Researcher: The target is inosine-5'-monophosphate dehydrogenase from Dissulfuribacter thermophilus, possibly just one domain: MGVGEICNREVVIVAPEESVLTATRLMKNHSVGCLVVIKDERPVGILTDRDIAIRVVASSLNPEQTIVQEVMSSKLVKIREDQGIGDTIRLMRSASVRRIPVVSDKDDSLVGIITLDDLLDLIAEEMDELVKLIRRQQAQSFRV

The starting design is an 89-residue minibinder: GEEEEEEEEEEEEKKERRELIIEAMERLGEFMEEIKDELNKEEFKKLLKALKKLGRVLKKRDPEFYKEYVDLFGKYEAKLKAAIEEADQ

Backbone model:
Amino acid sequence: MGVGEICNREVVIVAPEESVLTATRLMKNHSVGCLVVIKDERPVGILTDRDIAIRVVASSLNPEQTIVQEVMSSKLVKIREDQGIGDTIRLMRSASVRRIPVVSDKDDSLVGIITLDDLLDLIAEEMDELVKLIRRQQAQSFRV
Amino acid sequence: GEEEEEEEEEEEEKKERRELIIEAMERLGEFMEEIKDELNKEEFKKLLKALKKLGRVLKKRDPEFYKEYVDLFGKYEAKLKAAIEEADQ
Repeated sequence: MGVGEICNREVVIVAPEESVLTATRLMKNHSVGCLVVIKDERPVGILTDRDIAIRVVASSLNPEQTIVQEVMSSKLVKIREDQGIGDTIRLMRSASVRRIPVVSDKDDSLVGIITLDDLLDLIAEEMDELVKLIRRQQAQSFRV
Repeated sequence: GEEEEEEEEEEEEKKERRELIIEAMERLGEFMEEIKDELNKEEFKKLLKALKKLGRVLKKRDPEFYKEYVDLFGKYEAKLKAAIEEADQ
């Protein structure tokens, strides 16, 4: 099972040329703290509300005059849709991130985003499915 | 005979199930070691609940396998309990 099958496909995106003001409003309107920055259908960076607070507000930059590309985290960490959960966990640890863009195996286009919460839910659900499997065999033993 | 074939199929299904359980526990172990500092108390409780449920059902239905891995179940339960207690501090 690849992470493309479990990732969240409803991702809020922004172009690198958009103003930080527009990006901040996207975060507000969609209730997200993170945008994937897209150029030519490919992720090129991530912009977080922390980036805005530290790199724009704390630096007294004008959000209307500052563009996303200037303040985004351009050291992109991404994972392919056919990669597994183990690879994703190791990448989250090594890069110290709780979320990673998932890209197409074919052309690196954005497929979705995978988060630490998604992996947690999957691990717990996997154990619940194993319990159901064991219980089905038990139920078959008791049928008359 | 057919009884030997049925017994062999049941052992193969049990082996496959055991492999899935081992993989799930290894994934939990990696998750705990790699990113435990990124989880909150409720997330640890969710994992602990799932692990304890699996252990209880497995102990009843496949006690030989459970007995072989009881230390691993105990290790992860203890790690999750300790993580929950640390989140309370």

How does it sit?

Modeller: All structures and binding changes here are computed, not measured. The binder's first two helices lie against a mostly helical site. Binder Phe31, Leu47 and Leu54 meet a hydrophobic strip that includes target Leu120, Ile123 and Val131. Alongside, binder Arg27, Glu30 and Glu43 form salt bridges with target Glu126, Arg90 and Arg98, respectively.

Researcher: What do R27L and V57F do together? Binder Arg27 touches target Ile85 and pairs with Glu126, while Val57 rests on target Ile134 and Arg135.

Modeller: Predicted affinity decreases sharply, and no reliable pose emerges. Leucine cannot form the salt bridge, and phenylalanine may crowd its neighbours; either could be responsible.

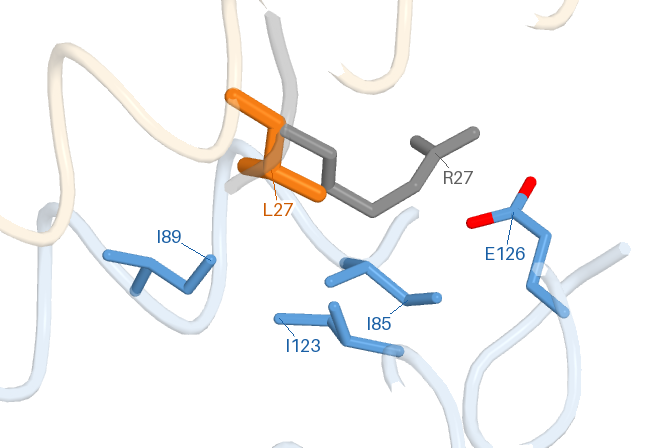
R27L overlaid on the earlier pose near target Ile85, Ile89, Ile123 and Glu126, with the old side chain gray, the new one orange and target residues blue. Only one of the repeated predictions is pictured each time, with dashes for its possible hydrogen bonds; the description keeps to bonds found in a majority of the models.

Researcher: And L58F with K60A, in helix 2? Leu58 grazes target Ile134, and Lys60 has no lasting contact.

Modeller: The variant performs like the baseline in silico. Phe58 settles against Ile134, but helix 1 loses some packing, which may cancel the gain.

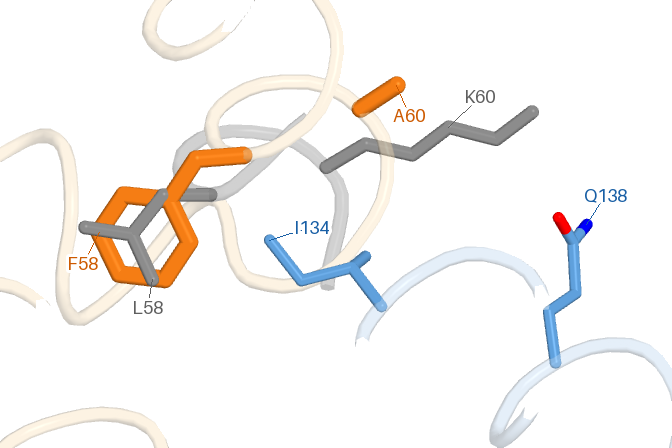
L58F and K60A, with target Ile134 and Gln138.

Researcher: How about A24K with R61N? Ala24 sits against target Glu126. Arg61 lies on target Ile134 and Gln138 and hydrogen-bonds to the Gln137 backbone.

Modeller: Predicted affinity is essentially unchanged. Lys24 forms a salt bridge with Glu126 and reaches target Leu130, while Asn61 keeps its packing and hydrogen-bonds to Gln138. These contacts bring no net benefit, so the starting design remains the baseline.

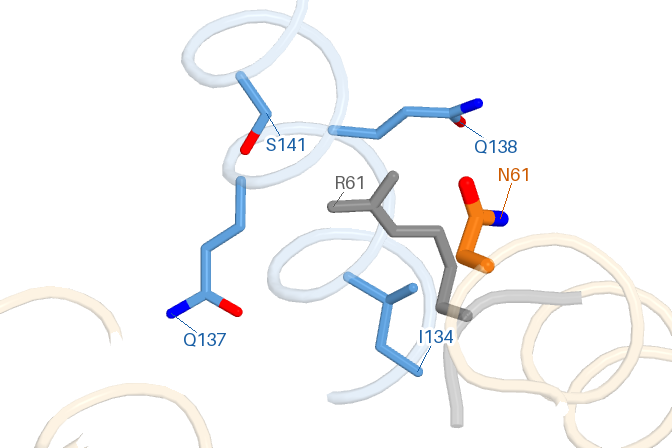
R61N beside target Ile134, Gln137, Gln138 and Ser141.

Researcher: What about R27Y with P63V? Arg27 has its Ile85 and Glu126 contacts, and Pro63, in helix 3, is off the interface.

Modeller: This variant underperforms badly in silico and has no dependable pose. Losing the Glu126 pairing is a plausible cause, though removing proline could also disturb the start of helix 3.

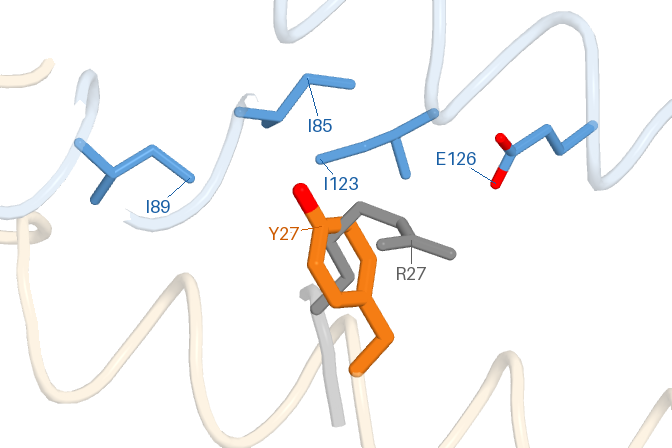
R27Y near target Ile85, Ile89, Ile123 and Glu126.

Researcher: Does A82E matter? Ala82 is also in helix 3, with no stable target contact.

Modeller: Predicted affinity holds level. Glu82 finds no partner either, and although a few contacts shift elsewhere, this position seems too remote to matter.

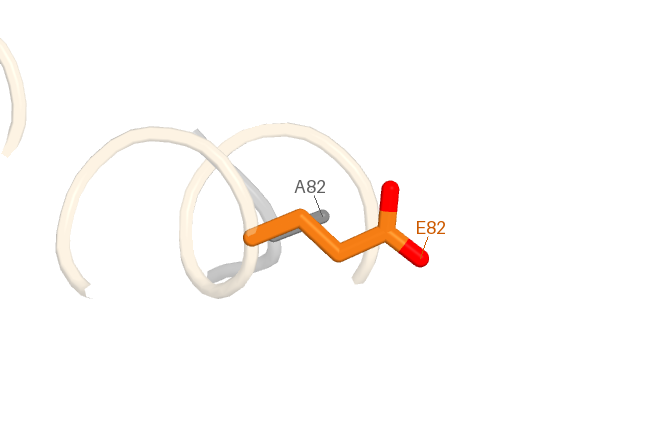
A82E with the old binder overlaid on the new pose and no target residue nearby.

Researcher: What happens with E43Y and R61I? Glu43 pairs with target Arg98 and touches Leu120, near the like-charged Asp117. Arg61 contacts target Ile134, Gln137 and Gln138.

Modeller: The pair underperforms the baseline in silico, and its placement is uncertain. Both edits remove a charged side chain that makes a polar bond, which may cost more than relieving the repulsion from Asp117 gains.

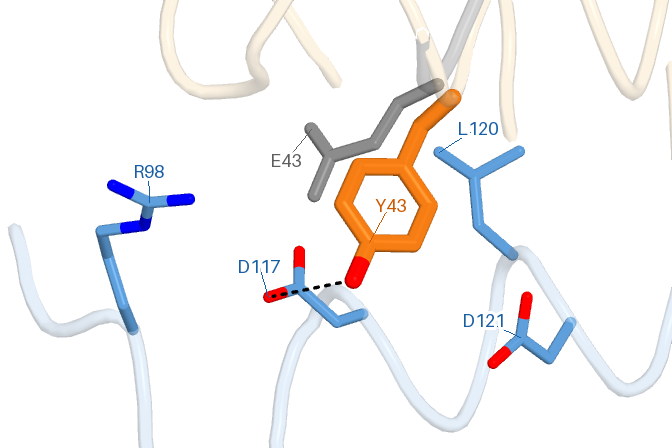
E43Y near target Arg98, Asp117, Leu120 and Asp121.

Researcher: And R27F with K53Y? Arg27 meets target Ile85 and Glu126, while Lys53 lies on target Val131, near the positive Arg135.

Modeller: There is a large decrease in predicted affinity, with no trustworthy pose. The recurring loss of Arg27 points to its salt bridge, although Tyr53 may contribute.

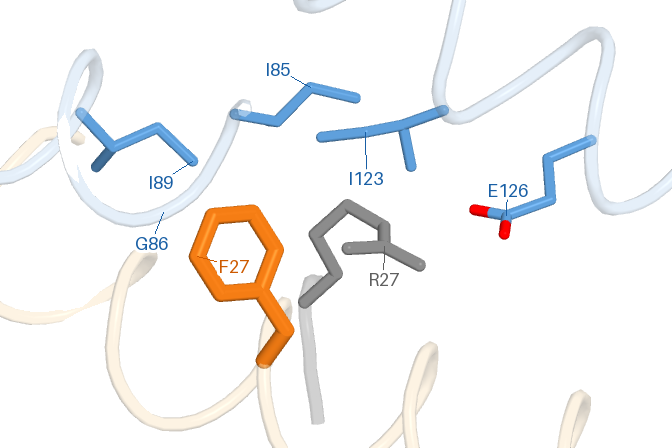
R27F overlaid on the earlier pose near target Ile85, Gly86, Ile89, Ile123 and Glu126.

Researcher: What does R61N do alone, replacing the arginine that touches target Ile134, Gln137 and Gln138?

Modeller: Predicted affinity increases, and this becomes the baseline. Asn61 still lies against Ile134 and Gln138 but lacks the backbone hydrogen bond, so the contacts don't explain the gain. A shorter polar side chain may be cheaper to hold in place, and Lys24 may have masked that benefit earlier.

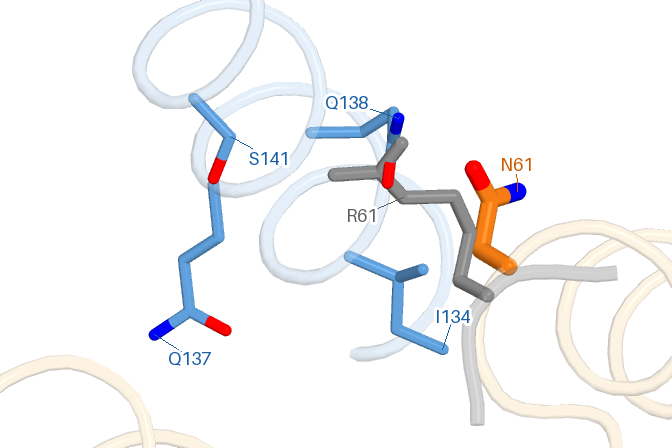
R61N with target Ile134, Gln137, Gln138 and Ser141.

Researcher: How do R17G and L54M fare? Arg17 touches target Ile134 and hydrogen-bonds to Gln137. Leu54 nestles among target Met127, Leu130 and Val131.

Modeller: They fall far short, underperforming in silico without a settled pose. Glycine removes the side chain and tends to destabilize helices, while flexible methionine may fit the strip less well. Their effects can't be separated.

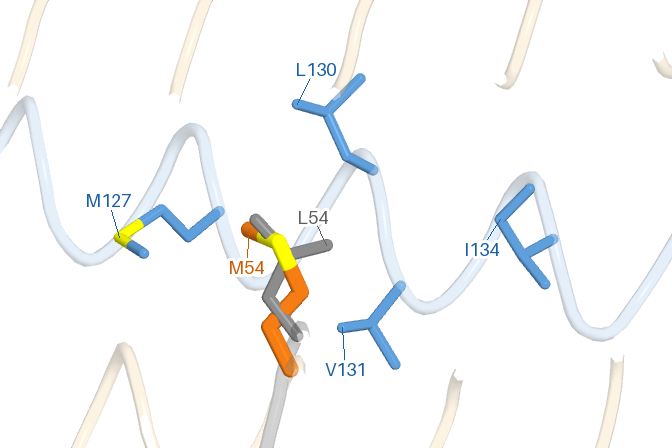
L54M among target Met127, Leu130, Val131 and Ile134.

Researcher: What about E13R with I35M, in helix 1? Glu13 just brushes target Gln137, and Ile35 makes no steady contact in this baseline.

Modeller: The variant outperforms the baseline in silico, so both edits carry forward. Arg13 still only brushes Gln137, but Met35 reaches target Ile89, Met92, Arg93 and Leu116. Its longer, unbranched chain plausibly fills that largely hydrophobic patch, though neither edit appears alone.

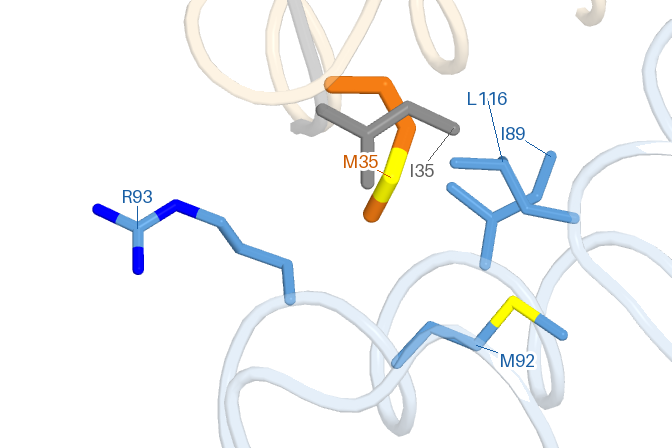
I35M with target Ile89, Met92, Arg93 and Leu116.

Researcher: And E38L with E43F? Both glutamates engage target Arg98, Glu38 by a backbone hydrogen bond and Glu43 by a salt bridge. Glu43 also touches target Leu120.

Modeller: Predicted affinity decreases steeply, leaving no credible pose. Stripping both negative charges from around Arg98 may be too costly, and this is another setback involving an aromatic at 43.

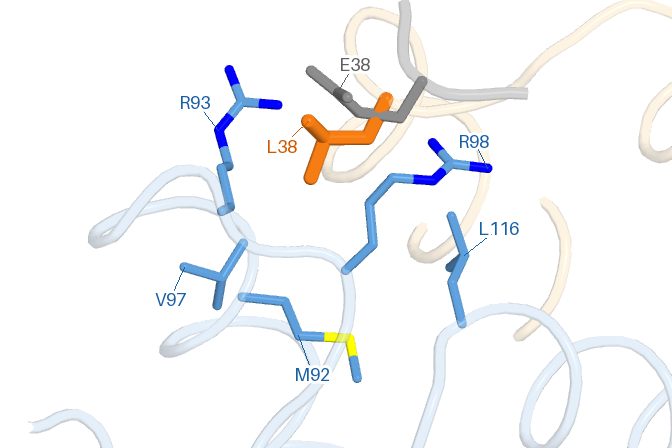
E38L near target Met92, Arg93, Val97, Arg98 and Leu116.

Researcher: What of L54F with D62T? Leu54 now contacts target Met127 and Val131, and Asp62, in a loop, has no regular partner.

Modeller: In silico, it underperforms. Phe54 adds target Leu130 and Thr62 skims Ile134 and Gln138, but binder Ile21, Lys46 and Leu47 each lose packing. The larger ring may wedge its neighbours away from the target.

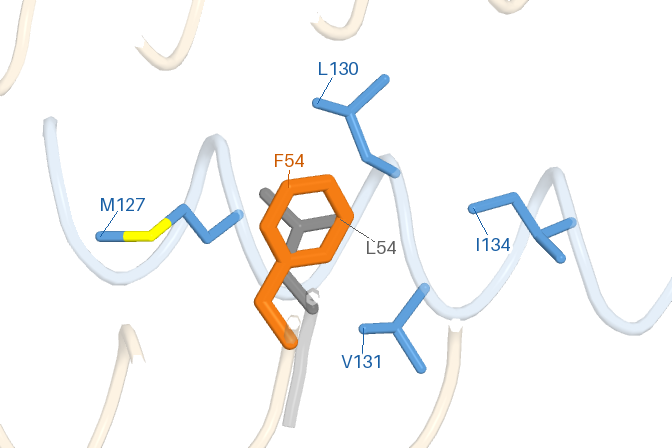
L54F among target Met127, Leu130, Val131 and Ile134.

Researcher: How does L47V do? Leu47 sits on target Leu120 and Ile123.

Modeller: This single edit decreases predicted affinity. Val47 keeps only Leu120, and binder Glu43 loses its Arg98 bridge while moving nearer target Asp117 and Asp121. Valine is shorter and less suited to helices, so it probably seats helix 2 less well.

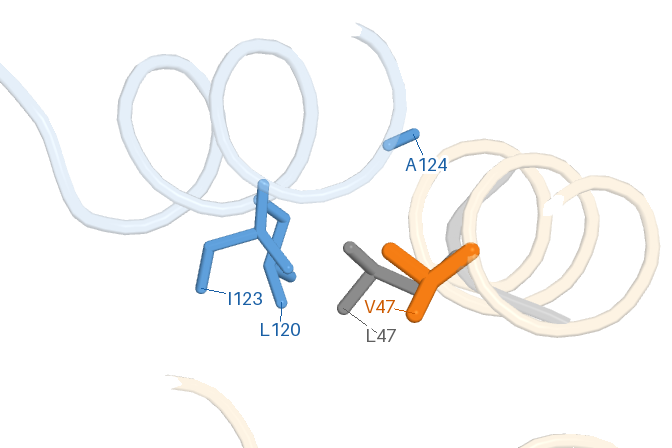
L47V near target Leu120, Ile123 and Ala124, with the old binder overlaid on the new pose.

Researcher: And E2F? Glu2 is at the start of helix 1, clear of the target.

Modeller: It ties with the baseline in silico. Phe2 also makes no contact, so its ring apparently has nothing to offer here.

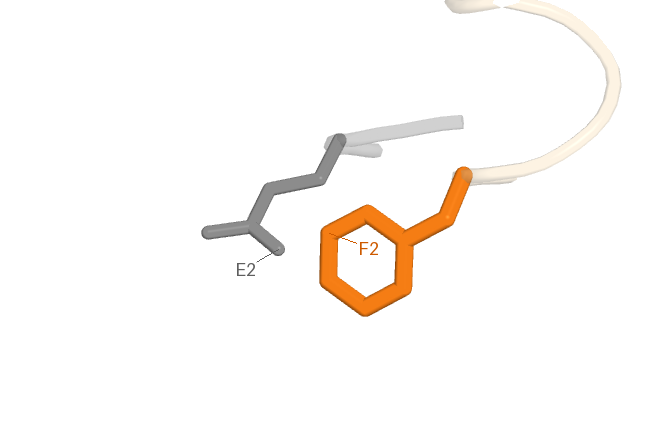
E2F, with no target residue close enough to draw.

Researcher: What about E10A with N61D? Glu10 hydrogen-bonds to target Ser141, and Asn61 lies against Ile134 and Gln138.

Modeller: Predicted affinity stays about the same, and the baseline stands. Ala10 loses the Ser141 bond, while Asp61 keeps its packing and adds a bond to Gln138. The changes may offset each other, or both may matter little.

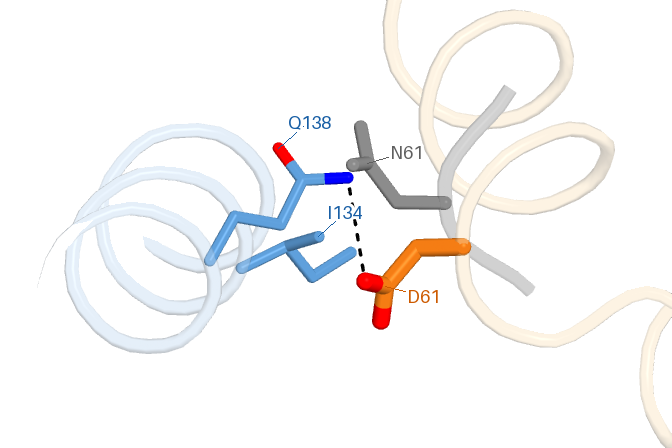
N61D beside target Ile134 and Gln138.

Researcher: How does R27Y go with E34D? Arg27 pairs with target Glu126, and Glu34 rests against target Ile89 and Arg93.

Modeller: That combination underperforms in silico. Tyr27 lies on target Ile85, Ile89 and Ile123, and Asp34 keeps its packing and forms a salt bridge with Arg93. These gains seemingly cannot replace the Glu126 pairing, though aspartate's poor helix propensity could also hurt.

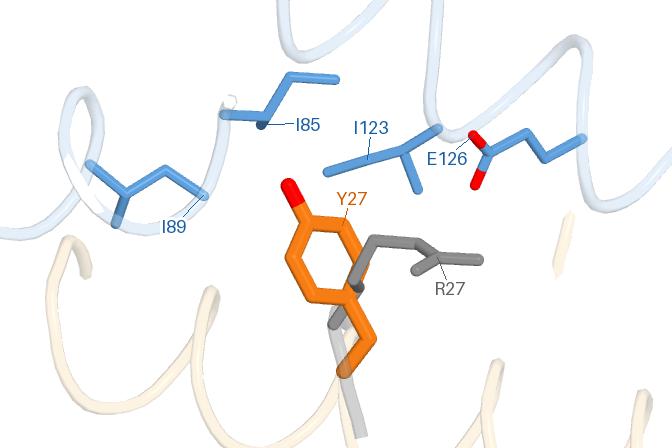
R27Y with target Ile85, Ile89, Ile123 and Glu126.

Researcher: And L28F with E38M? Leu28 touches target Ile123 and Met127, and Glu38 has its backbone hydrogen bond to Arg98.

Modeller: Predicted affinity increases, and both edits join the baseline. Phe28 covers the same residues with a larger surface. Met38 keeps the backbone bond and adds target Met92, Ser96 and Val97. Either may help by burying more nonpolar surface. Glu38's charge looks dispensable, so the E38L and E43F setback may reflect position 43 or leucine's shape.

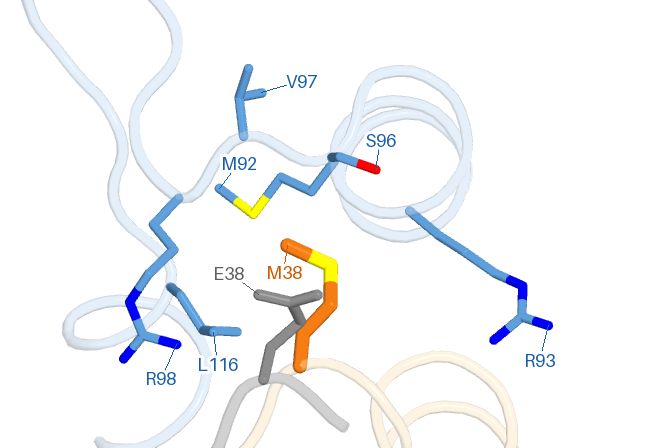
E38M with target Met92, Arg93, Ser96, Val97, Arg98 and Leu116.

Researcher: Which design is best overall?

Modeller: The one carrying E13R, L28F, I35M, E38M and R61N. It far outperforms the starting design in silico and has a confidently modelled interface: GEEEEEEEEEEERKKERRELIIEAMERFGEFMEEMKDMLNKEEFKKLLKALKKLGRVLKKNDPEFYKEYVDLFGKYEAKLKAAIEEADQ

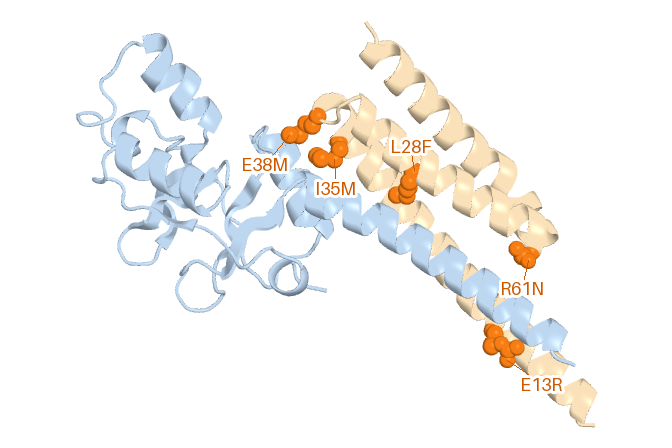
The final complex, with the target pale blue, the binder pale orange and side chains that differ from the start as orange spheres.

Researcher: So what does this target want from a binder?

Modeller: The predictions favor a hydrophobic centre with matched charges around it. Binder Phe28, Phe31, Leu47 and Leu54 cover the strip from target Leu116 to Val131, although Phe31 is never varied. Long, flexible methionines at binder 35 and 38 extend that cover toward target Met92 and Val97. At the other end, binder Arg17 and Val57 meet target Ile134, and position 61 suits a short polar residue, with asparagine the only edit that helps on its own.

They also favor keeping binder Arg27 opposite target Glu126 and binder Glu43 opposite target Arg98. Every variant with a hydrophobic or aromatic replacement at either position underperforms in silico, though each carries a second edit. Avoid those replacements and valine at 47, and be wary of changing Leu54 or putting glycine at 17. Edits at distant positions, such as 2 and 82, leave predicted affinity about where it is.